The surface this binder covers on the toxin VapC, from Sulfolobaceae, is mostly helical. Leucines, isoleucines and aromatic rings form a hydrophobic patch, and with them come charged side chains and a polar stretch of asparagine and serine. We will follow a minibinder of 68 residues as it is edited against that surface.

Here is the target: MKRDLKGSLAIDSGVIISILHGEYDEIFRNIREGKIEPIINIINLIEVYYVLCKHKGWEKATNIIKNLINSNYFKIVYVNDMIVEEISKCKCEYPISLGDCASIATARANKTKAIFRREKELEGLNLDEIILI

And here is the starting binder: SEKVRRARRFLRRLKRLPLSERQKEAEEFEEANFDDDDDDDGGISLKFLYFIMVMILGQGKDISLDAL

Modelled complex:
Amino acid sequence: MKRDLKGSLAIDSGVIISILHGEYDEIFRNIREGKIEPIINIINLIEVYYVLCKHKGWEKATNIIKNLINSNYFKIVYVNDMIVEEISKCKCEYPISLGDCASIATARANKTKAIFRREKELEGLNLDEIILI
Amino acid sequence: SEKVRRARRFLRRLKRLPLSERQKEAEEFEEANFDDDDDDDGGISLKFLYFIMVMILGQGKDISLDAL
């Protein structure tokens, strides 16, 4: 990894799914060692749940999600009035998904950055809150 | 999968141990049964699921083995 990722960071659903599939071992290790304190918005958790459901079926997805929540591996944040406004602004300004905007909004609310998989739509954005990996 | 069956059997056993013994036993199992580079091809990482379940058990909580 070209950059040392440390501290409290919002994590996009695509990155979480990749970690679940054994990718990004350095990020997994840094979370395990307490160097990264990962935050996920409930909207992004829904995306992980849905993707797991499509690939593994409802029962297995439910059990994986239950274990993730129970472990406190991620700090789960919800949608409050400020995040409603930030997601809406993001959707008004940028041609990216609602889930991407939820991760950005979560980063803003927590005065940190959001980690995303490298994607063409995100590379063209000029946002200080985005880290592409 | 033999690795999955072995991990499931071990986690059932770990759940029965006193809380204070769980972390050491889990670390020993991890070292003996997982390589640093072990990933499931096309599937969910057993190493990651195992770690998550160990975290839950280290907190004295119940796990769902149906995730395996």

Every gain, loss and tie we will see is a computational estimate, and the structures too are computed rather than measured.

At the start, the binder lays its third helix across the patch. Its F48 sits among the target's I19, L20, F28, L68 and Y73, and its L49, F51, I52, M55 and I56 continue the nonpolar face. In the preceding loop, the binder's S45 makes a main-chain hydrogen bond with the backbone of the target's L20. Beyond the helix, the binder's tail runs past the target's N63 and N67. Each mutant is made from the best design so far, the incumbent, and compared with it. Edited positions always belong to the binder.

We begin with L to P at position 49, which gives a poorer predicted binder. In the incumbent, this leucine rests against the target's I64, but the mutant cannot be placed on the target with confidence. Proline lacks the amide hydrogen that a helix uses for its own hydrogen bonds, so it may disturb the third helix as well as giving up the leucine's packing.

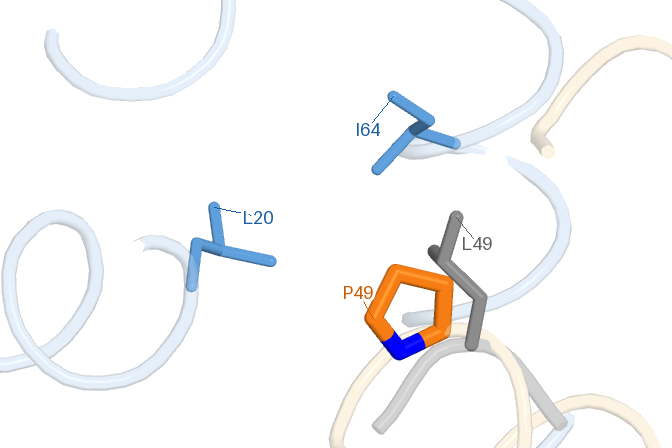
L to P at position 49, with the old side chain in gray, the new one in orange, and the target's L20 and I64 in blue. Throughout, dashed lines are the polar contacts of just the one model drawn; the description keeps to bonds found in a majority of the models.

The next mutant combines F to H at position 51, I to V at position 52 and G to L at position 58. It ranks higher and becomes the incumbent, carrying all three edits forward. The histidine keeps the phenylalanine's contacts with the target's F28 and R32 but lets go of Y73. The smaller valine still meets the target's N67 and Y73, though no longer L68 or S71, and position 58 makes no lasting contact before or after. Elsewhere, the binder's K47 gains a salt bridge to the target's D25, while coming near the like charge of R32. The binder's E30 loses its bridge to that arginine, and its F48 loses the target's L68 and Y73. The new charge pairing may help, but we cannot credit any single edit.

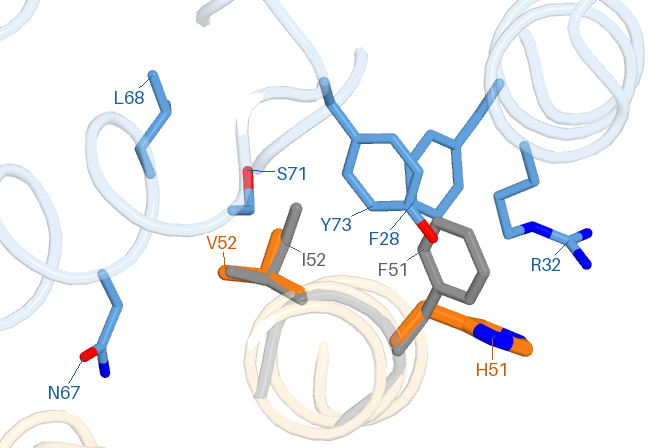
I to V at position 52 and F to H at position 51, with the target's F28, R32, N67, L68, S71 and Y73.

Now take H to F at position 51, which restores the original residue. This is predicted to weaken binding greatly. Where histidine lay against the target's F28 and R32, we now have no reliable bound arrangement. Phenylalanine did fit in the starting design, so the preference seems to depend on the accompanying edits at positions 52 and 58. In this setting, a smaller, more polar ring may better suit a site shared by an aromatic and a charged residue.

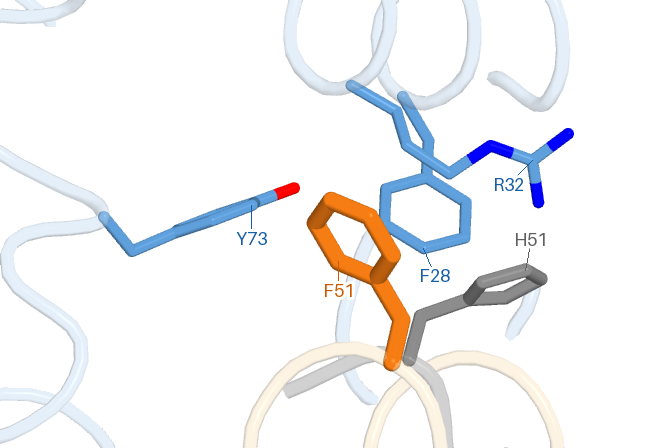
H to F at position 51, beside the target's F28, R32 and Y73.

With S to K at position 45, the mutant scores far below the incumbent. The serine bonds through its backbone to the target's L20 and also leans on H21, whereas the lysine version finds no convincing placement. Lysine has the same backbone groups, so the likely trouble is its side chain, whose length or charge may keep the loop from settling close.

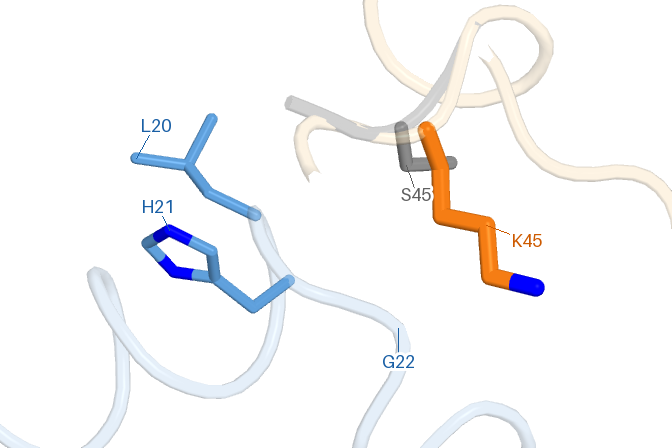
S to K at position 45, with the target's L20, H21 and G22.

What about S to I at position 45? Predicted affinity is again much lower. The complex becomes uncertain, leaving no dependable counterpart to the serine's contacts with the target's L20 and H21. Isoleucine is uncharged, so charge alone cannot explain both results. Added bulk, or the loss of the serine hydroxyl, would account for the pair.

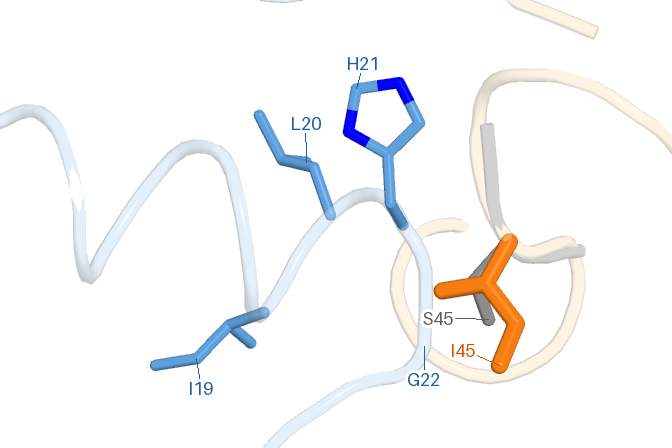
S to I at position 45, near the target's I19, L20, H21 and G22.

Out in the tail, D to T at position 66 leaves the ranking about where it was. The aspartate touches the target's N63, and threonine keeps that contact while adding E59. The binder's I44 and M53 pick up the target's I64 and N67 respectively, but its S64 loses packing on the target's N63 and a backbone hydrogen bond to N67. These changes may simply cancel, and the edit is not kept.

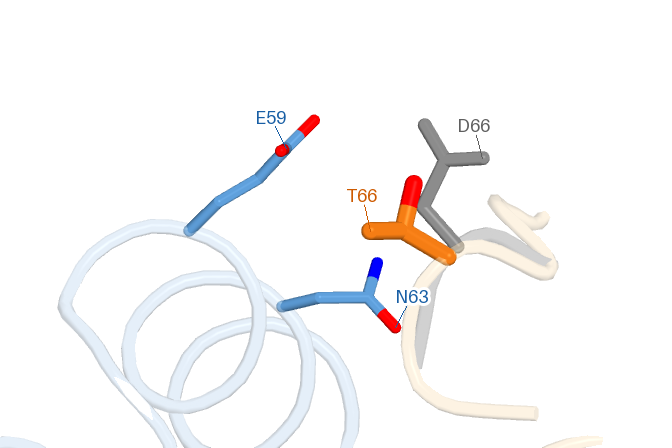
D to T at position 66, alongside the target's E59 and N63.

Nearby, S to D at position 64 ranks lower. The serine nestles against the target's N63, hydrogen bonds to it, and bonds through its backbone to the target's N67. Aspartate only grazes those asparagines, and the binder's D66 comes off N63 too. New contacts, from the binder's F48 to the target's L68 and from its K61 to the backbone of the target's N70, apparently do not compensate. The serine probably helps pin the tail down.

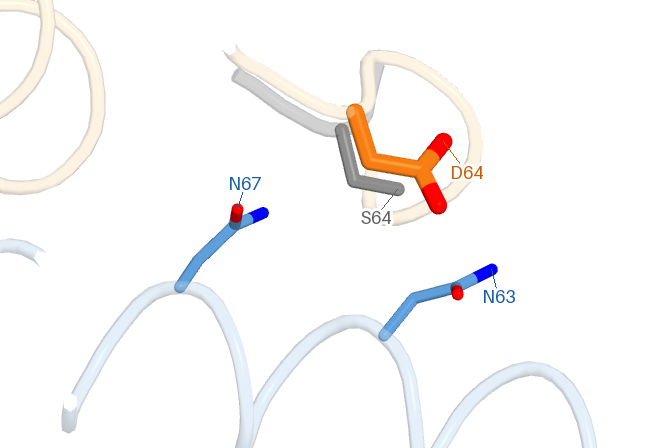
S to D at position 64, with the target's N63 and N67.

Back on the third helix, H to E at position 51 makes a far poorer predicted binder. Glutamate still touches the target's F28 and forms a salt bridge with R32, as does the binder's E30. The binder's G42 and F48 also gain contacts, with the target's K56 and L68 respectively. However, the histidine ring is gone, and so is the bridge from the binder's K47 to the target's D25. Either loss could matter, and the case shows that an attractive new charge pair need not improve a design.

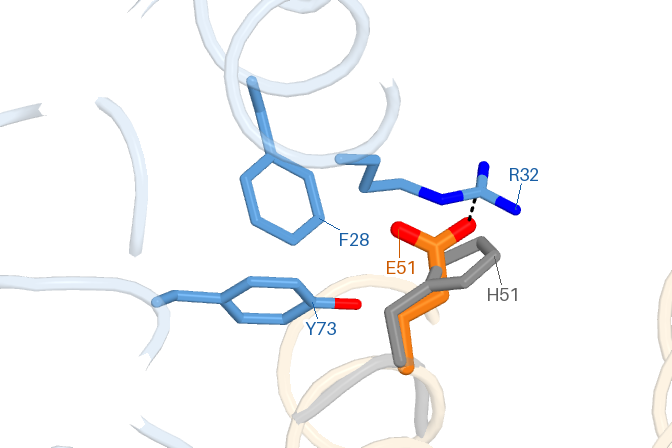
H to E at position 51, with the target's F28, R32 and Y73.

In the second helix, E to L at position 30 is predicted to weaken binding. The incumbent's glutamate only brushes the target's R32, and leucine finds no stable partner, although the binder's G42 gains a backbone hydrogen bond to the target's K56. These contacts explain little. Perhaps the negative charge is useful near the arginine even without a steady bridge.

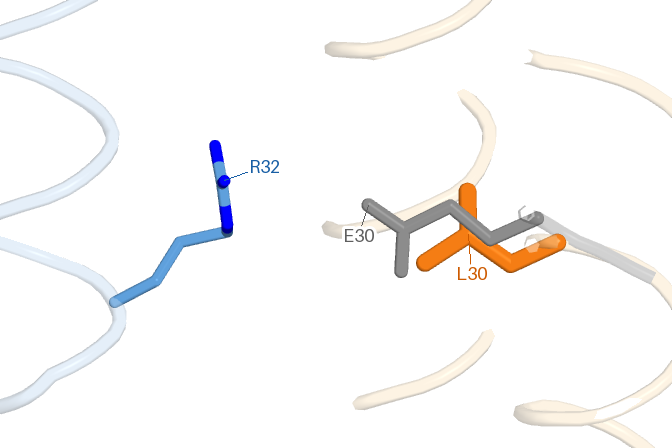
E to L at position 30, shown with the target's R32.

Next we have I to L at position 56, A to L at position 67 and L to M at position 68. Together they rank far lower. In the incumbent, I56 lies on the target's N67, N70 and S71, the binder's A67 fits against the target's N63 and I64, and its L68 skims the target's K60. The mutant has no trustworthy docked structure. Crowding where the small alanine sat is plausible, but the three effects cannot be separated.

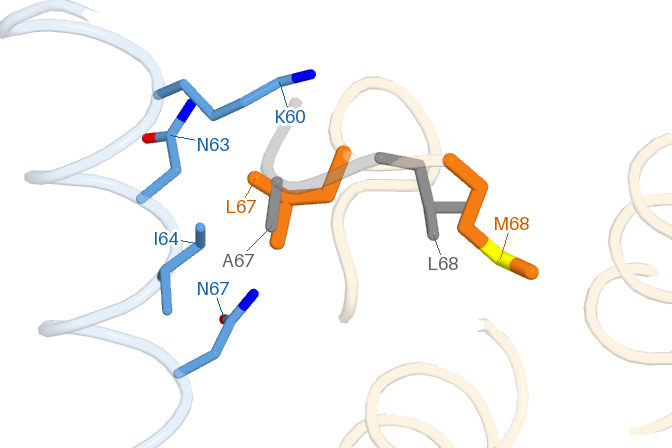
A to L at position 67 and L to M at position 68, with the target's K60, N63, I64 and N67.

For F to Y at position 48, predicted affinity is far lower. The phenylalanine sits against the target's I19, L20 and F28, and with tyrosine the binding geometry is left unresolved. The only addition is a hydroxyl group. Among such nonpolar neighbours, it would probably lack either room or a partner to replace the water it sheds.

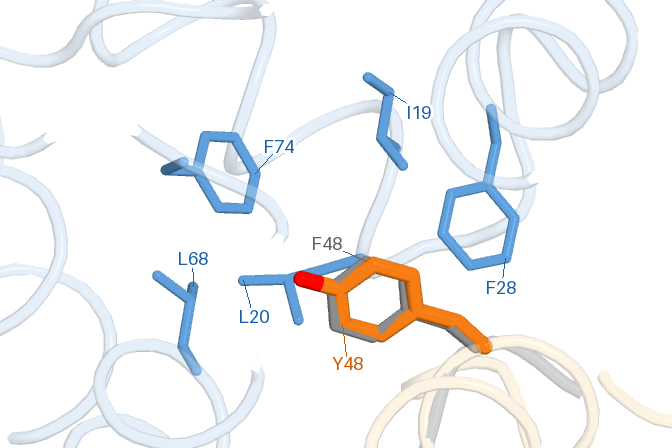
F to Y at position 48, among the target's I19, L20, F28, L68 and F74.

Another mutant joins E to R at position 30, F to S at position 48 and L to V at position 49, and it scores far below the incumbent. We get no reliable complex, so we reason from the old contacts. Serine removes the ring that met the target's I19, L20 and F28, valine shortens the reach toward its I64, and arginine may bring a like charge toward its R32. Any of these could contribute.

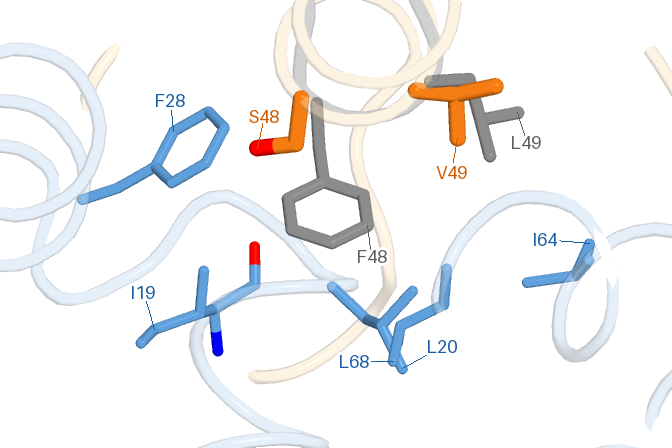
F to S at position 48 and L to V at position 49, laid onto the earlier design's pose, with the target's I19, L20, F28, I64 and L68.

Then comes M to K at position 55, which yields a better predicted binder. Lysine lies against the target's S71 and Y73 just as methionine did, and the binder's E30 regains its salt bridge to the target's R32. Lysine's hydrocarbon stem can preserve packing while its charged tip stays in water, which may suit this partly polar spot. This mutant is our new incumbent.

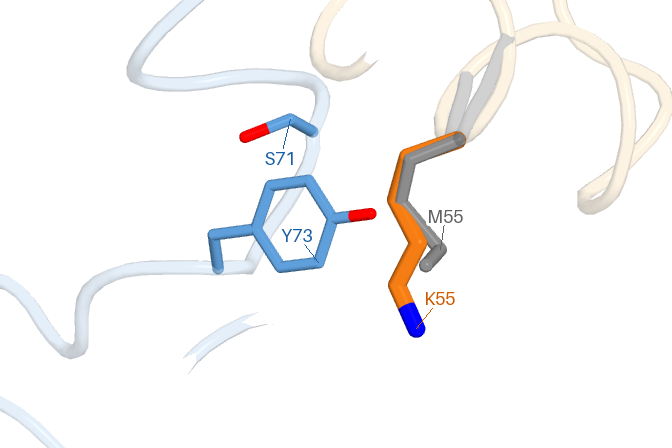
M to K at position 55, against the target's S71 and Y73.

On that background, F to W at position 48, H to R at position 51 and I to V at position 63 together rank lower. Tryptophan keeps the phenylalanine's contacts and adds the target's L68. Arginine still meets the target's F28 and R32, now with like charges close together, and bridges to the target's D25, which the binder's K47 gives up. Position 63 remains at the fringe of the target's N67. The binder's K55 and K61 even gain hydrogen bonds to the target's backbone. Repulsion or added bulk may outweigh these gains, though no edit is tested alone.

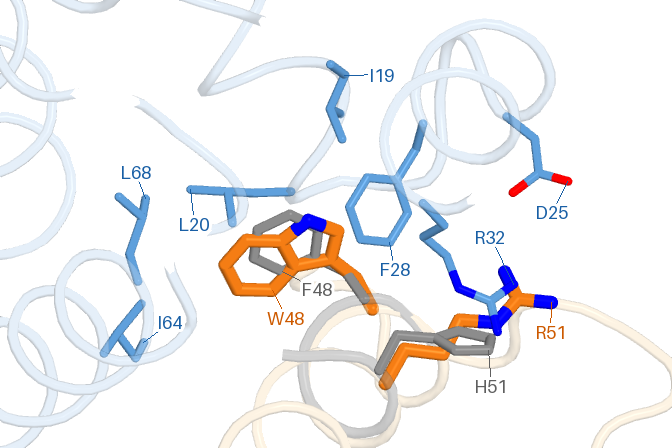
F to W at position 48 and H to R at position 51, with the target's I19, L20, D25, F28, R32, I64 and L68.

The edit S to Y at position 45 is predicted to weaken binding sharply. Tyrosine presses on the target's L20 and K56, but the backbone hydrogen bond to L20 and the contact with H21 disappear. The binder's I44 moves from the target's K56 to G22, its F48 gains the target's L68 and F74, and its E30 loses the salt bridge. This suggests that a large side chain displaces the loop, as we suspected with lysine and isoleucine.

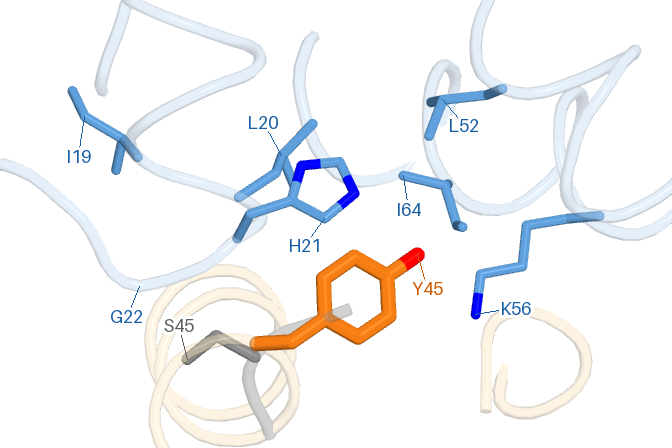
S to Y at position 45, with target residues including L20, H21, G22 and K56.

In the same loop, G to D at position 42 scores about level with the incumbent. The glycine's backbone here hydrogen bonds to the target's K56, while aspartate makes no persistent contact. That bond therefore seems to contribute little. The incumbent keeps its glycine.

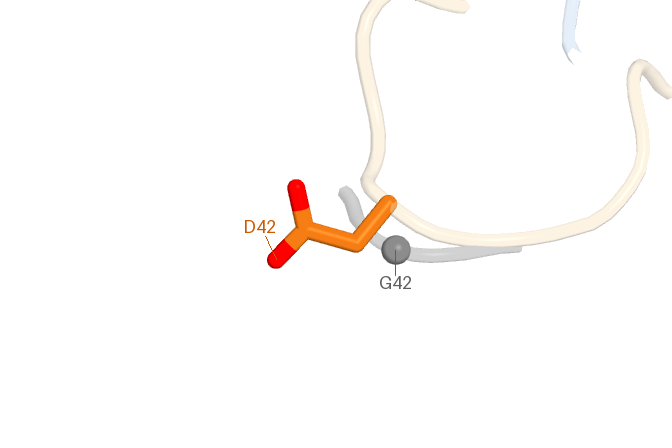
G to D at position 42, with no target residue close enough to be drawn.

Now consider S to F at position 45, H to Q at position 51 and Q to S at position 59. The result is a much poorer predicted binder, with no clear position on the target. The edits affect the loop at the target's L20, the ring against its F28 and R32, and the glutamine that hydrogen bonds to its N72 and the backbone of S71. Bulk at position 45 fits the earlier pattern, but the other edits may share the blame.

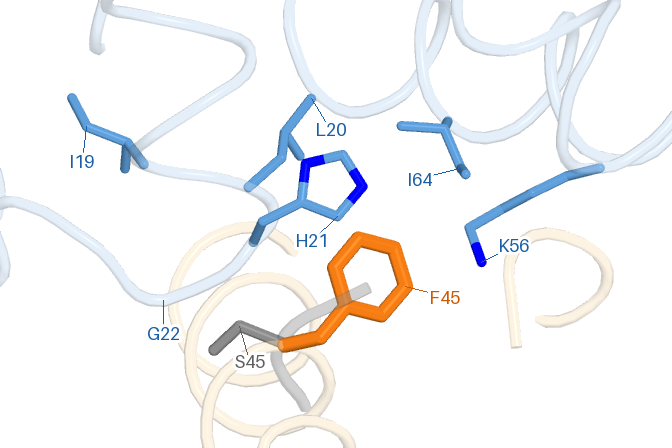
S to F at position 45, near the target's I19, L20, H21, G22, K56 and I64.

With I to P at position 63, predicted affinity is higher, and the edit is kept. Both residues make only glancing contact with the target's N67, so the contacts do not explain the gain. Proline restricts backbone motion, and in this loop, unlike the helix at position 49, it might favor a shape that suits binding.

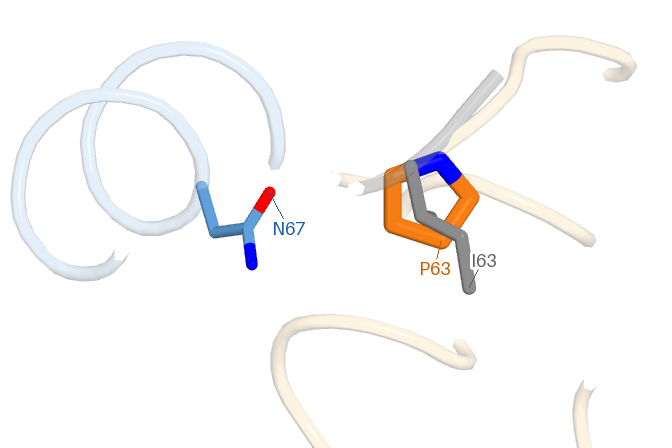
I to P at position 63, beside the target's N67.

From this incumbent, D to K at position 40 leaves predicted binding essentially unchanged. The aspartate has no regular partner on the target, whereas lysine hydrogen bonds to the backbone of the target's H21. A bond from a flexible loop may gain little over bonding to water, and the edit is not carried forward.

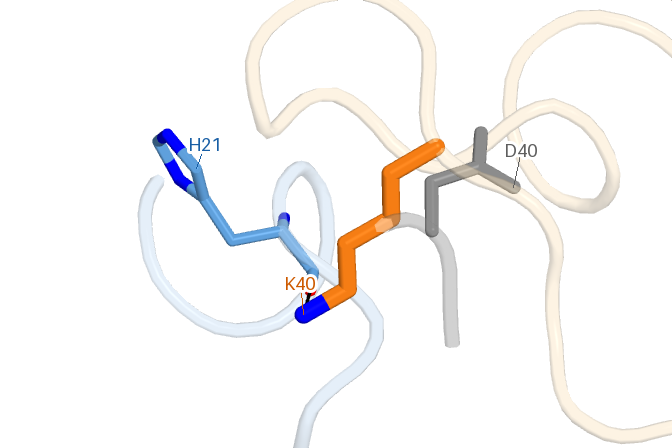
D to K at position 40, with the target's H21.

The best design overall is thus the one that acquired P63, on top of H51, V52, L58 and K55. It ranks far higher than the start, and its interface is predicted with confidence.

Here is its sequence: SEKVRRARRFLRRLKRLPLSERQKEAEEFEEANFDDDDDDDGGISLKFLYHVMVKILLQGKDPSLDAL

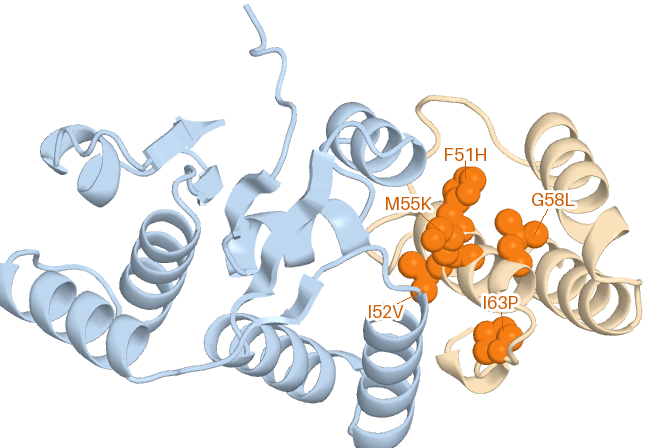
The whole final complex, with the target in pale blue, the binder in pale orange, and the side chains that differ from the start as orange spheres.

So what does this target want from a binder? The predictions favor a helix with a nonpolar centre: phenylalanine at position 48 against the target's I19, L20 and F28, and leucine at 49 against its I64. Valine at 52 and isoleucine at 56 cover the target's N67 and S71, though neither is tested alone. Beside that centre they favor more polar side chains that still pack, with histidine at 51 by the target's F28 and R32, and lysine at 55 by its S71 and Y73. The favored design also pairs lysine at 47 with the target's D25, keeps glutamate at 30, and hydrogen bonds through glutamine at 59.

In the loops, the predictions favor serine at 45, where the backbone meets the target's L20, serine at 64 against its N63 and N67, and proline at 63. They argue against larger side chains at 45, a hydroxyl on the ring at 48, proline at 49, phenylalanine or glutamate in place of histidine at 51, and aspartate at 64. Extra contacts alone are a poor guide here, since several mutants gain them while disturbing existing ones and still rank lower.